Researcher: The target is an Arc-like DNA binding domain-containing protein from Clostridia: MYYNEKRKAITAKYVKTHLDDIKIRVPKGEREKLKAVAAEMGMSMNQMFIKAVEEYIEKNYKPEAENKID

The starting minibinder is: SEEEVVVSLEELMRSPEMQEVVARILRRNGLDPDDEEEMERMGRFLQRHQPALKRQVAATILAARRRAGGAAASQ

Modelled complex:
Amino acid sequence: MYYNEKRKAITAKYVKTHLDDIKIRVPKGEREKLKAVAAEMGMSMNQMFIKAVEEYIEKNYKPEAENKID
Amino acid sequence: SEEEVVVSLEELMRSPEMQEVVARILRRNGLDPDDEEEMERMGRFLQRHQPALKRQVAATILAARRRAGGAAASQ
Repeated sequence: MYYNEKRKAITAKYVKTHLDDIKIRVPKGEREKLKAVAAEMGMSMNQMFIKAVEEYIEKNYKPEAENKID
Repeated sequence: SEEEVVVSLEELMRSPEMQEVVARILRRNGLDPDDEEEMERMGRFLQRHQPALKRQVAATILAARRRAGGAAASQ
């Protein structure tokens, strides 16, 4: 109970503001090519996007700077 | 003849895999991923940096397209 309730509260604070969809137009057939590239890397397309976001956060998240910027 | 790749950033960030990624990053910075204030701070970062996150995802798609096309097509 403690574990599950704390996780729910943490999730709520983590995504409490709306984040927009990313819509990218590509030539027909590109979605399947993207799946193939991800599969060659041993991952799904979603995992590939997660990795992109991970890289951004690793480079740019500075906890001290976030404290100074509301 | 085009199609659309849609990435729901909210769904992505809520996913268990992404939550594990965020937790790992926080721990590497000496921060507690179970701390509500730390996660709220991360949420504010994501909101503020949303345009750059979109660009990072788009750049990843572009790079994958180049790899798939074998289009080292020189000019």

Modeller: None of these binders has been made or tested; structures and binding effects alike are predictions.

Researcher: What should we expect from methionine, leucine and aspartate in place of binder Glu17, Phe45 and Thr60? On the target, Glu17 touches Ile50, Thr60 touches Ala52, and Phe45 spans Tyr56, Ile57, Asn60 and Tyr61.

Modeller: Diminished predicted binding. Met17 adds target Gln47, but Leu45 keeps only Tyr61 and Asp60 approaches target Glu55. Lost packing and charge repulsion may both contribute.

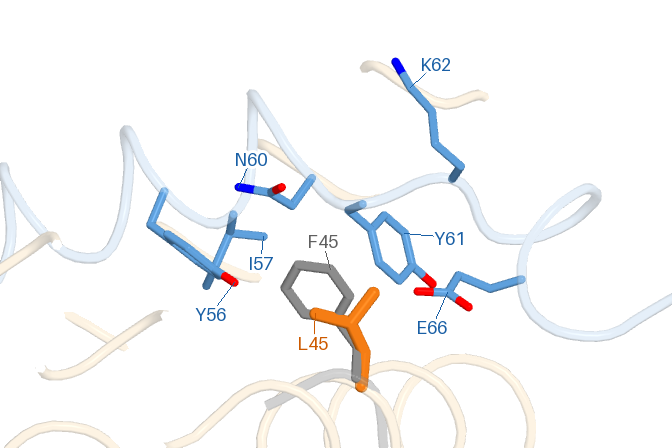
Leucine (orange) in place of Phe45 (gray), with target Tyr56, Ile57 and Tyr61 (blue). Here and below, any dashes link polar atoms that lie close in one sampled model; only those that persist from model to model count as bonds in the text.

Researcher: How does aspartate in place of Glu10, which grazes target Leu19, alter recognition?

Modeller: Predicted recognition is essentially unchanged. Asp10 meets target His18, and the shorter acid seems an adequate substitute.

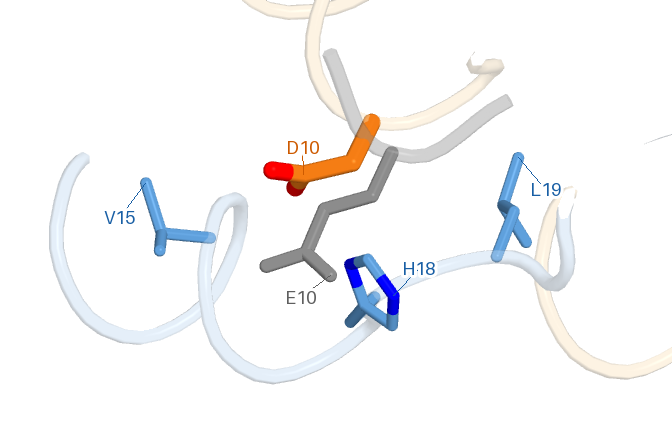
Aspartate in place of Glu10, with target His18 and Leu19.

Researcher: Can serines in place of Arg14 and Ala52, with leucine in place of Pro33, out-bind the parent sequence? The originals lie near target Val15, Tyr56 and Arg7, respectively.

Modeller: No, they tie in the prediction. Ser14 skims target Thr11, Ser52 hydrogen-bonds to Tyr56 and Leu33 rests against Arg7, apparently without net benefit.

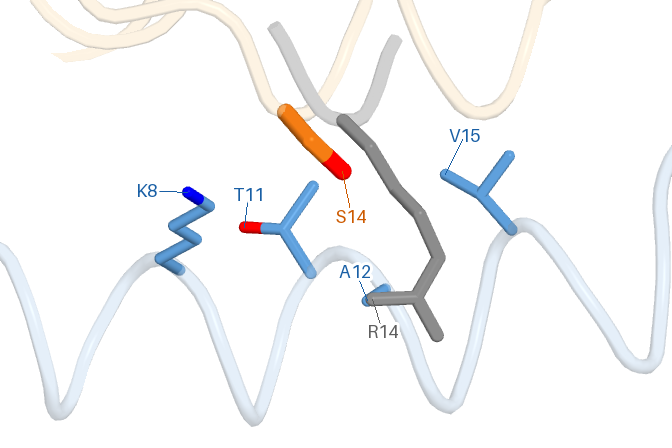
Serine in place of Arg14, with target Thr11 and Val15.

Researcher: True or false: isoleucine, leucine and methionine in place of Val7, Met18 and Lys54 would cost binding. Val7 pairs with target Ile22, Met18 touches target Ile50 and Val53, and Lys54 salt-bridges target Asp20.

Modeller: True, predicted binding is reduced. Those neighbours remain, but uncharged Met54 cannot form the salt bridge. Altered side-chain shapes may also matter.

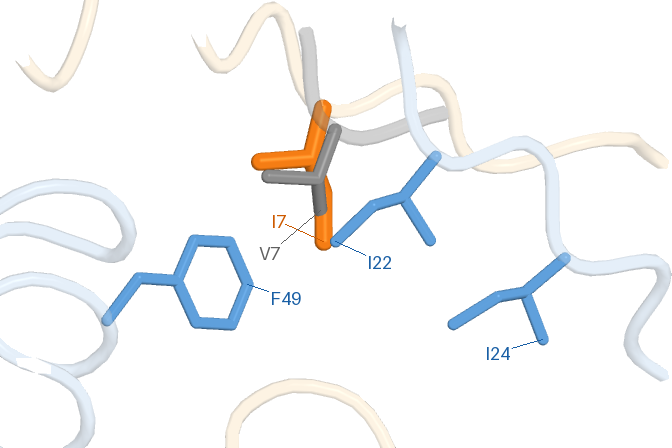
Isoleucine in place of Val7, with target Ile22 and Phe49.

Researcher: Is binding tighter with isoleucine, phenylalanine and tyrosine in place of Val5, Glu36 and Arg44? The first two touch target Val26 and Ile10; Arg44 hardly reaches the target.

Modeller: No, modelled binding is essentially unchanged. Ile5 adds target Arg31, Phe36 target Ala9 and Lys13, and Tyr44 target Thr17. Losing binder Lys54's salt bridge may offset these.

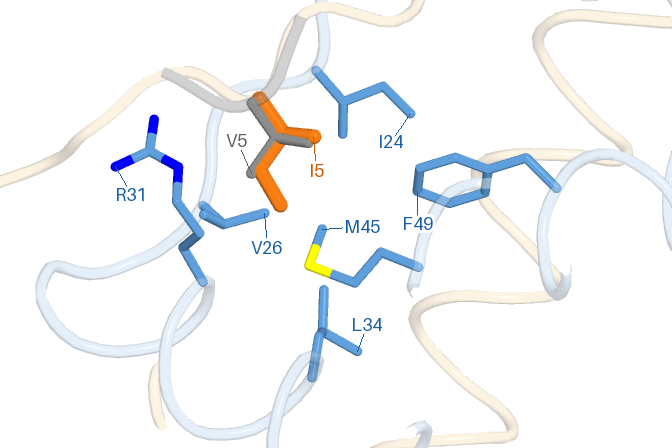
Isoleucine in place of Val5, with target Val26 and Arg31.

Researcher: What is expected from isoleucine, lysine and leucine in place of Val5, Asp34 and Met39? Loop residue Asp34 salt-bridges target Arg7; the others touch target Val26 and Ile10.

Modeller: Enhanced predicted binding, making this the parent sequence. Lys34 lies against target Lys6, while Ile5 and Leu39 keep their predecessors' partners. These contacts don't explain the gain.

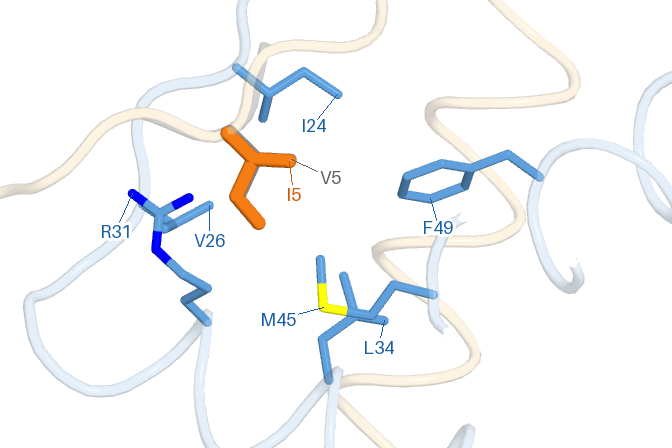
Isoleucine in place of Val5, with target Ile24 and Val26.

Researcher: How does recognition respond to asparagine in place of Arg44, which lacks a steady partner, and tyrosine in place of Lys54, which touches target Ile22?

Modeller: It worsens sharply in the prediction, and the binder cannot be placed reliably. A bulky ring may fit poorly beside Ile22, though neither change is isolated.

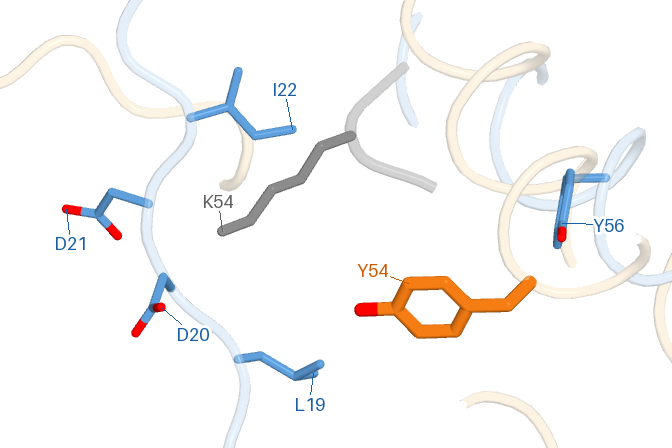
Tyrosine in place of Lys54, overlaid on the parent's pose, with target Asp20 and Ile22.

Researcher: Can leucine in place of Ile25, which contacts target Ile57 and Glu58, and phenylalanine in place of Ala52, against target Tyr56, beat the parent sequence?

Modeller: No, a tie is predicted. Both keep those partners, suggesting room for different shapes.

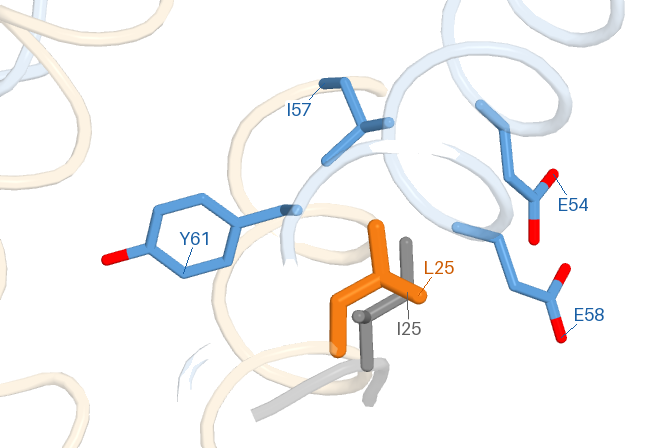
Leucine in place of Ile25, with target Ile57 and Glu58.

Researcher: True or false: glutamate and arginine in place of Gln50 and Gln56, in the third helix, would cost binding. Gln50 contacts target His18, Leu19 and Asp20; Gln56 touches target Ala52 and Tyr56.

Modeller: False; predicted binding improves, and both are carried forward. Arg56 salt-bridges target Glu55, plausibly outweighing repulsion between Glu50 and target Asp20, whose backbone it still hydrogen-bonds.

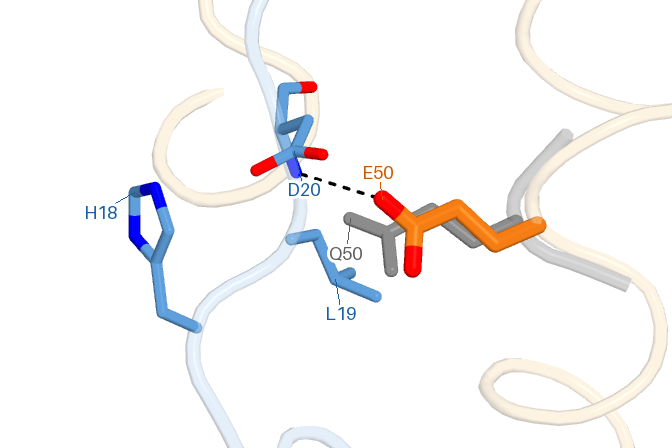
Glutamate in place of Gln50, with target Leu19 and Asp20.

Researcher: Do leucines in place of Glu10 and Ala52, with glycine in place of Arg41, tighten binding? Glu10 and Arg41 hydrogen-bond to target His18 and Asn67, respectively; Ala52 touches target Tyr56.

Modeller: No, computed binding is weaker. The leucines touch target Val15 and Tyr56, but both hydrogen bonds vanish, a likely cost. Glycine may also loosen the helix.

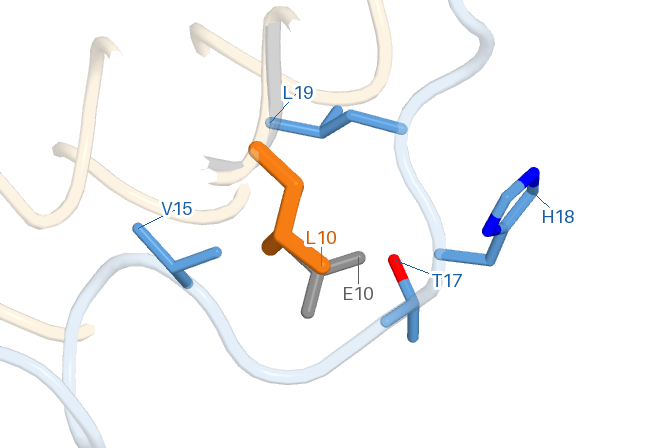
Leucine in place of Glu10, with target Val15 and His18.

Researcher: What is the expected effect of valine in place of Leu46, which sits against target Tyr14 and Ile57?

Modeller: It is expected to enhance binding, and joins the parent sequence. Val46 touches target Leu19 instead, and binder Arg44 reaches target Lys16. The smaller side chain may let the third helix settle better.

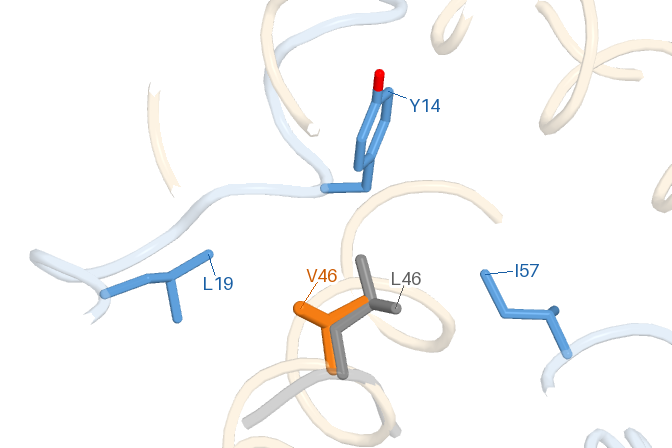
Valine in place of Leu46, with target Tyr14, Leu19 and Ile57.

Researcher: How do methionine and alanine in place of Leu9 and Leu53, which touch target Leu19 and Tyr56, alter recognition?

Modeller: Predicted recognition worsens. Met9 shifts to target Ile22, and Ala53 has no lasting contact, probably being too short to reach Tyr56.

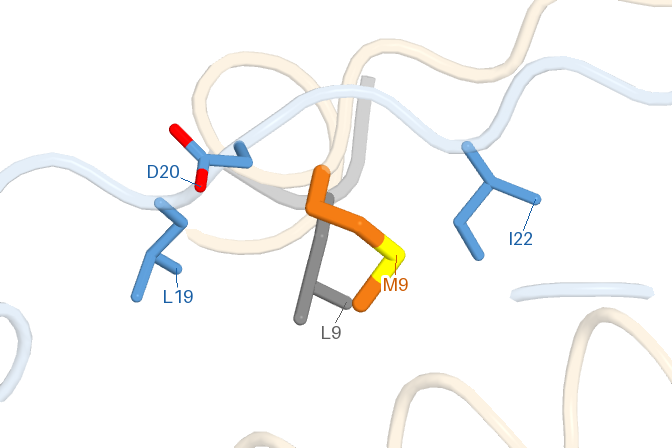
Methionine in place of Leu9, with target Leu19 and Ile22.

Researcher: Can glutamine, tyrosine and glutamate in place of Glu2, Leu9 and Leu39 out-bind the parent sequence? The first two touch target Val26 and Leu19; Leu39 now only brushes target Lys13 and Tyr14.

Modeller: No, they are predicted to fall far short. Gln2 keeps its partner, while Tyr9 and Glu39 move to target Val15 and Ile10. Binder Glu10 loses its hydrogen bonds, so the neighbouring ring may disturb the first helix.

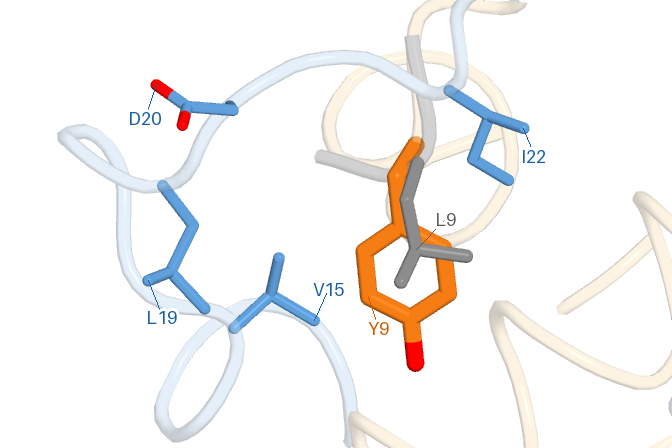
Tyrosine in place of Leu9, with target Val15 and Leu19.

Researcher: True or false: alanine, threonine and valine in place of Val6, Lys54 and Ala58 would cost binding. Val6 touches target Asp21 and Lys23, Lys54 target Asp20 and Ile22, and Ala58 grazes target Ile24.

Modeller: False; modelled binding is retained. Thr54 keeps Ile22, and Val58 meets Ile24, perhaps compensating for Ala6's fainter contact.

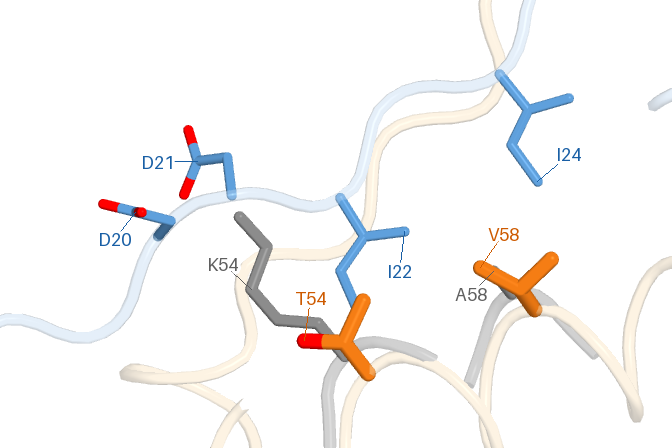
Threonine and valine in place of Lys54 and Ala58, with target Ile22 and Ile24.

Researcher: Is binding tighter with alanine, leucine and glutamate in place of Glu10, Phe45 and Thr60? Glu10 hydrogen-bonds to target His18, Phe45 spans target Tyr56 and Tyr61, and Thr60 now touches target Met48 and Phe49.

Modeller: No, predicted binding is far weaker, with no trustworthy arrangement from which to read contacts. Removing a polar anchor and a ring, while putting charge beside hydrophobic residues, could all contribute.

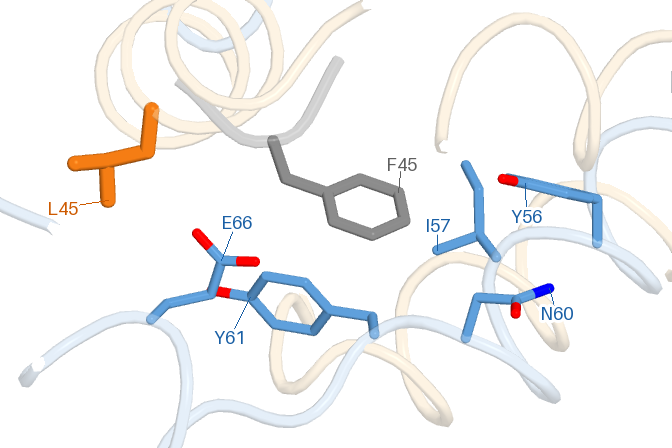
Leucine in place of Phe45, overlaid on the parent's pose, with target Tyr56 and Tyr61.

Researcher: What should we expect from asparagine in place of Ser8 and phenylalanines in place of Met18 and Gln19? Ser8 skims target Asp21, Met18 touches target Ile50 and Val53, and Gln19 hydrogen-bonds to target Thr11.

Modeller: Diminished predicted binding. Asn8 stays peripheral and both rings reach target Tyr14, but the hydrogen bond goes and binder Met13 loses its packing, suggesting crowding.

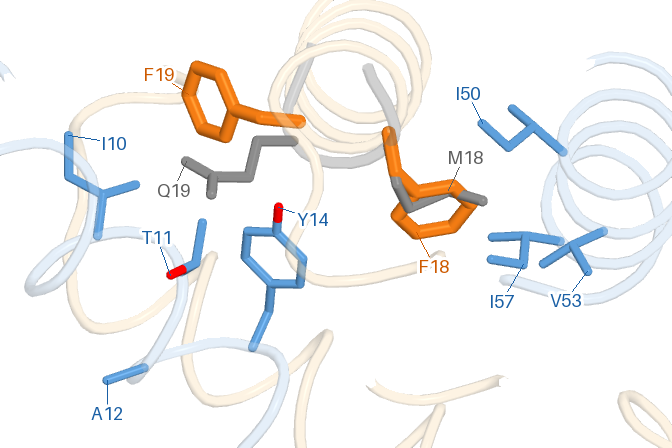
Phenylalanines in place of Met18 and Gln19, with target Thr11, Tyr14 and Ile50.

Researcher: How does recognition respond to isoleucine in place of Leu39, near target Lys13 and Tyr14, and glutamine in place of Ile61, against target Ile24 and Phe49?

Modeller: It is predicted to worsen greatly. Ile39 engages those neighbours more closely, while Gln61 leaves its partners for target Val26. A polar amide probably suits this hydrophobic patch poorly, though its effect isn't isolated.

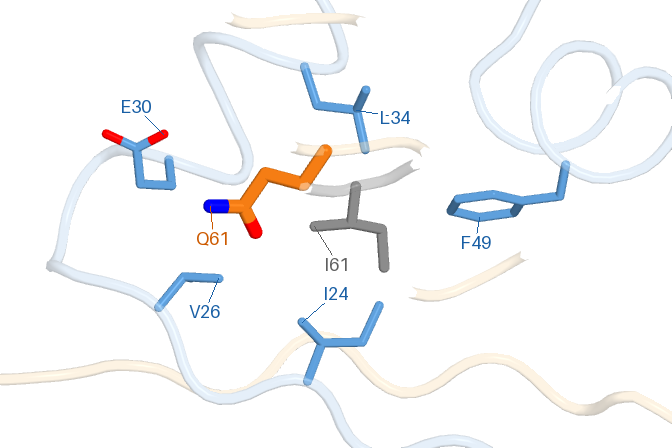
Glutamine in place of Ile61, with target Ile24, Val26 and Phe49.

Researcher: Which design is best overall?

Modeller: The variant carrying Ile5, Lys34, Leu39, Val46, Glu50 and Arg56, predicted to bind far better than the start: SEEEIVVSLEELMRSPEMQEVVARILRRNGLDPKDEEELERMGRFVQRHEPALKRRVAATILAARRRAGGAAASQ

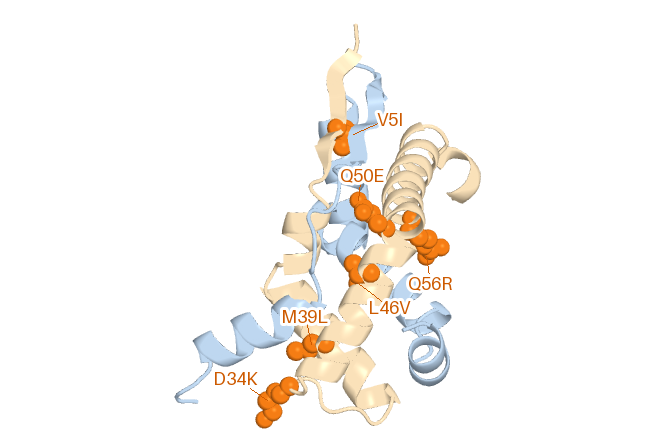
The final complex, with the target pale blue, the binder pale orange and changed side chains as orange spheres.

Researcher: What does this target want from a binder?

Modeller: The predictions favor a strand whose residues 3, 5 and 7 pair with the backbone of target Val26, Ile24 and Ile22, backed by hydrophobic helices. Binder Leu9 and the compact Val46 cover target Leu19, Met18 meets target Ile50, Phe45 and Leu53 meet target Tyr56, and Ile61 meets target Ile24 and Phe49. Around these, they favor hydrogen bonds from binder Glu10, Gln19 and Arg41, and arginines at 24, 28, 48 and 56 facing target glutamates.

They disfavor acids at binder position 60, less bulk at 45 or 53, a polar residue at 61, and aromatic rings at 9, 18, 19 or 54. Those cautions are inferred from combined changes; only valine at 46 shows a predicted gain on its own.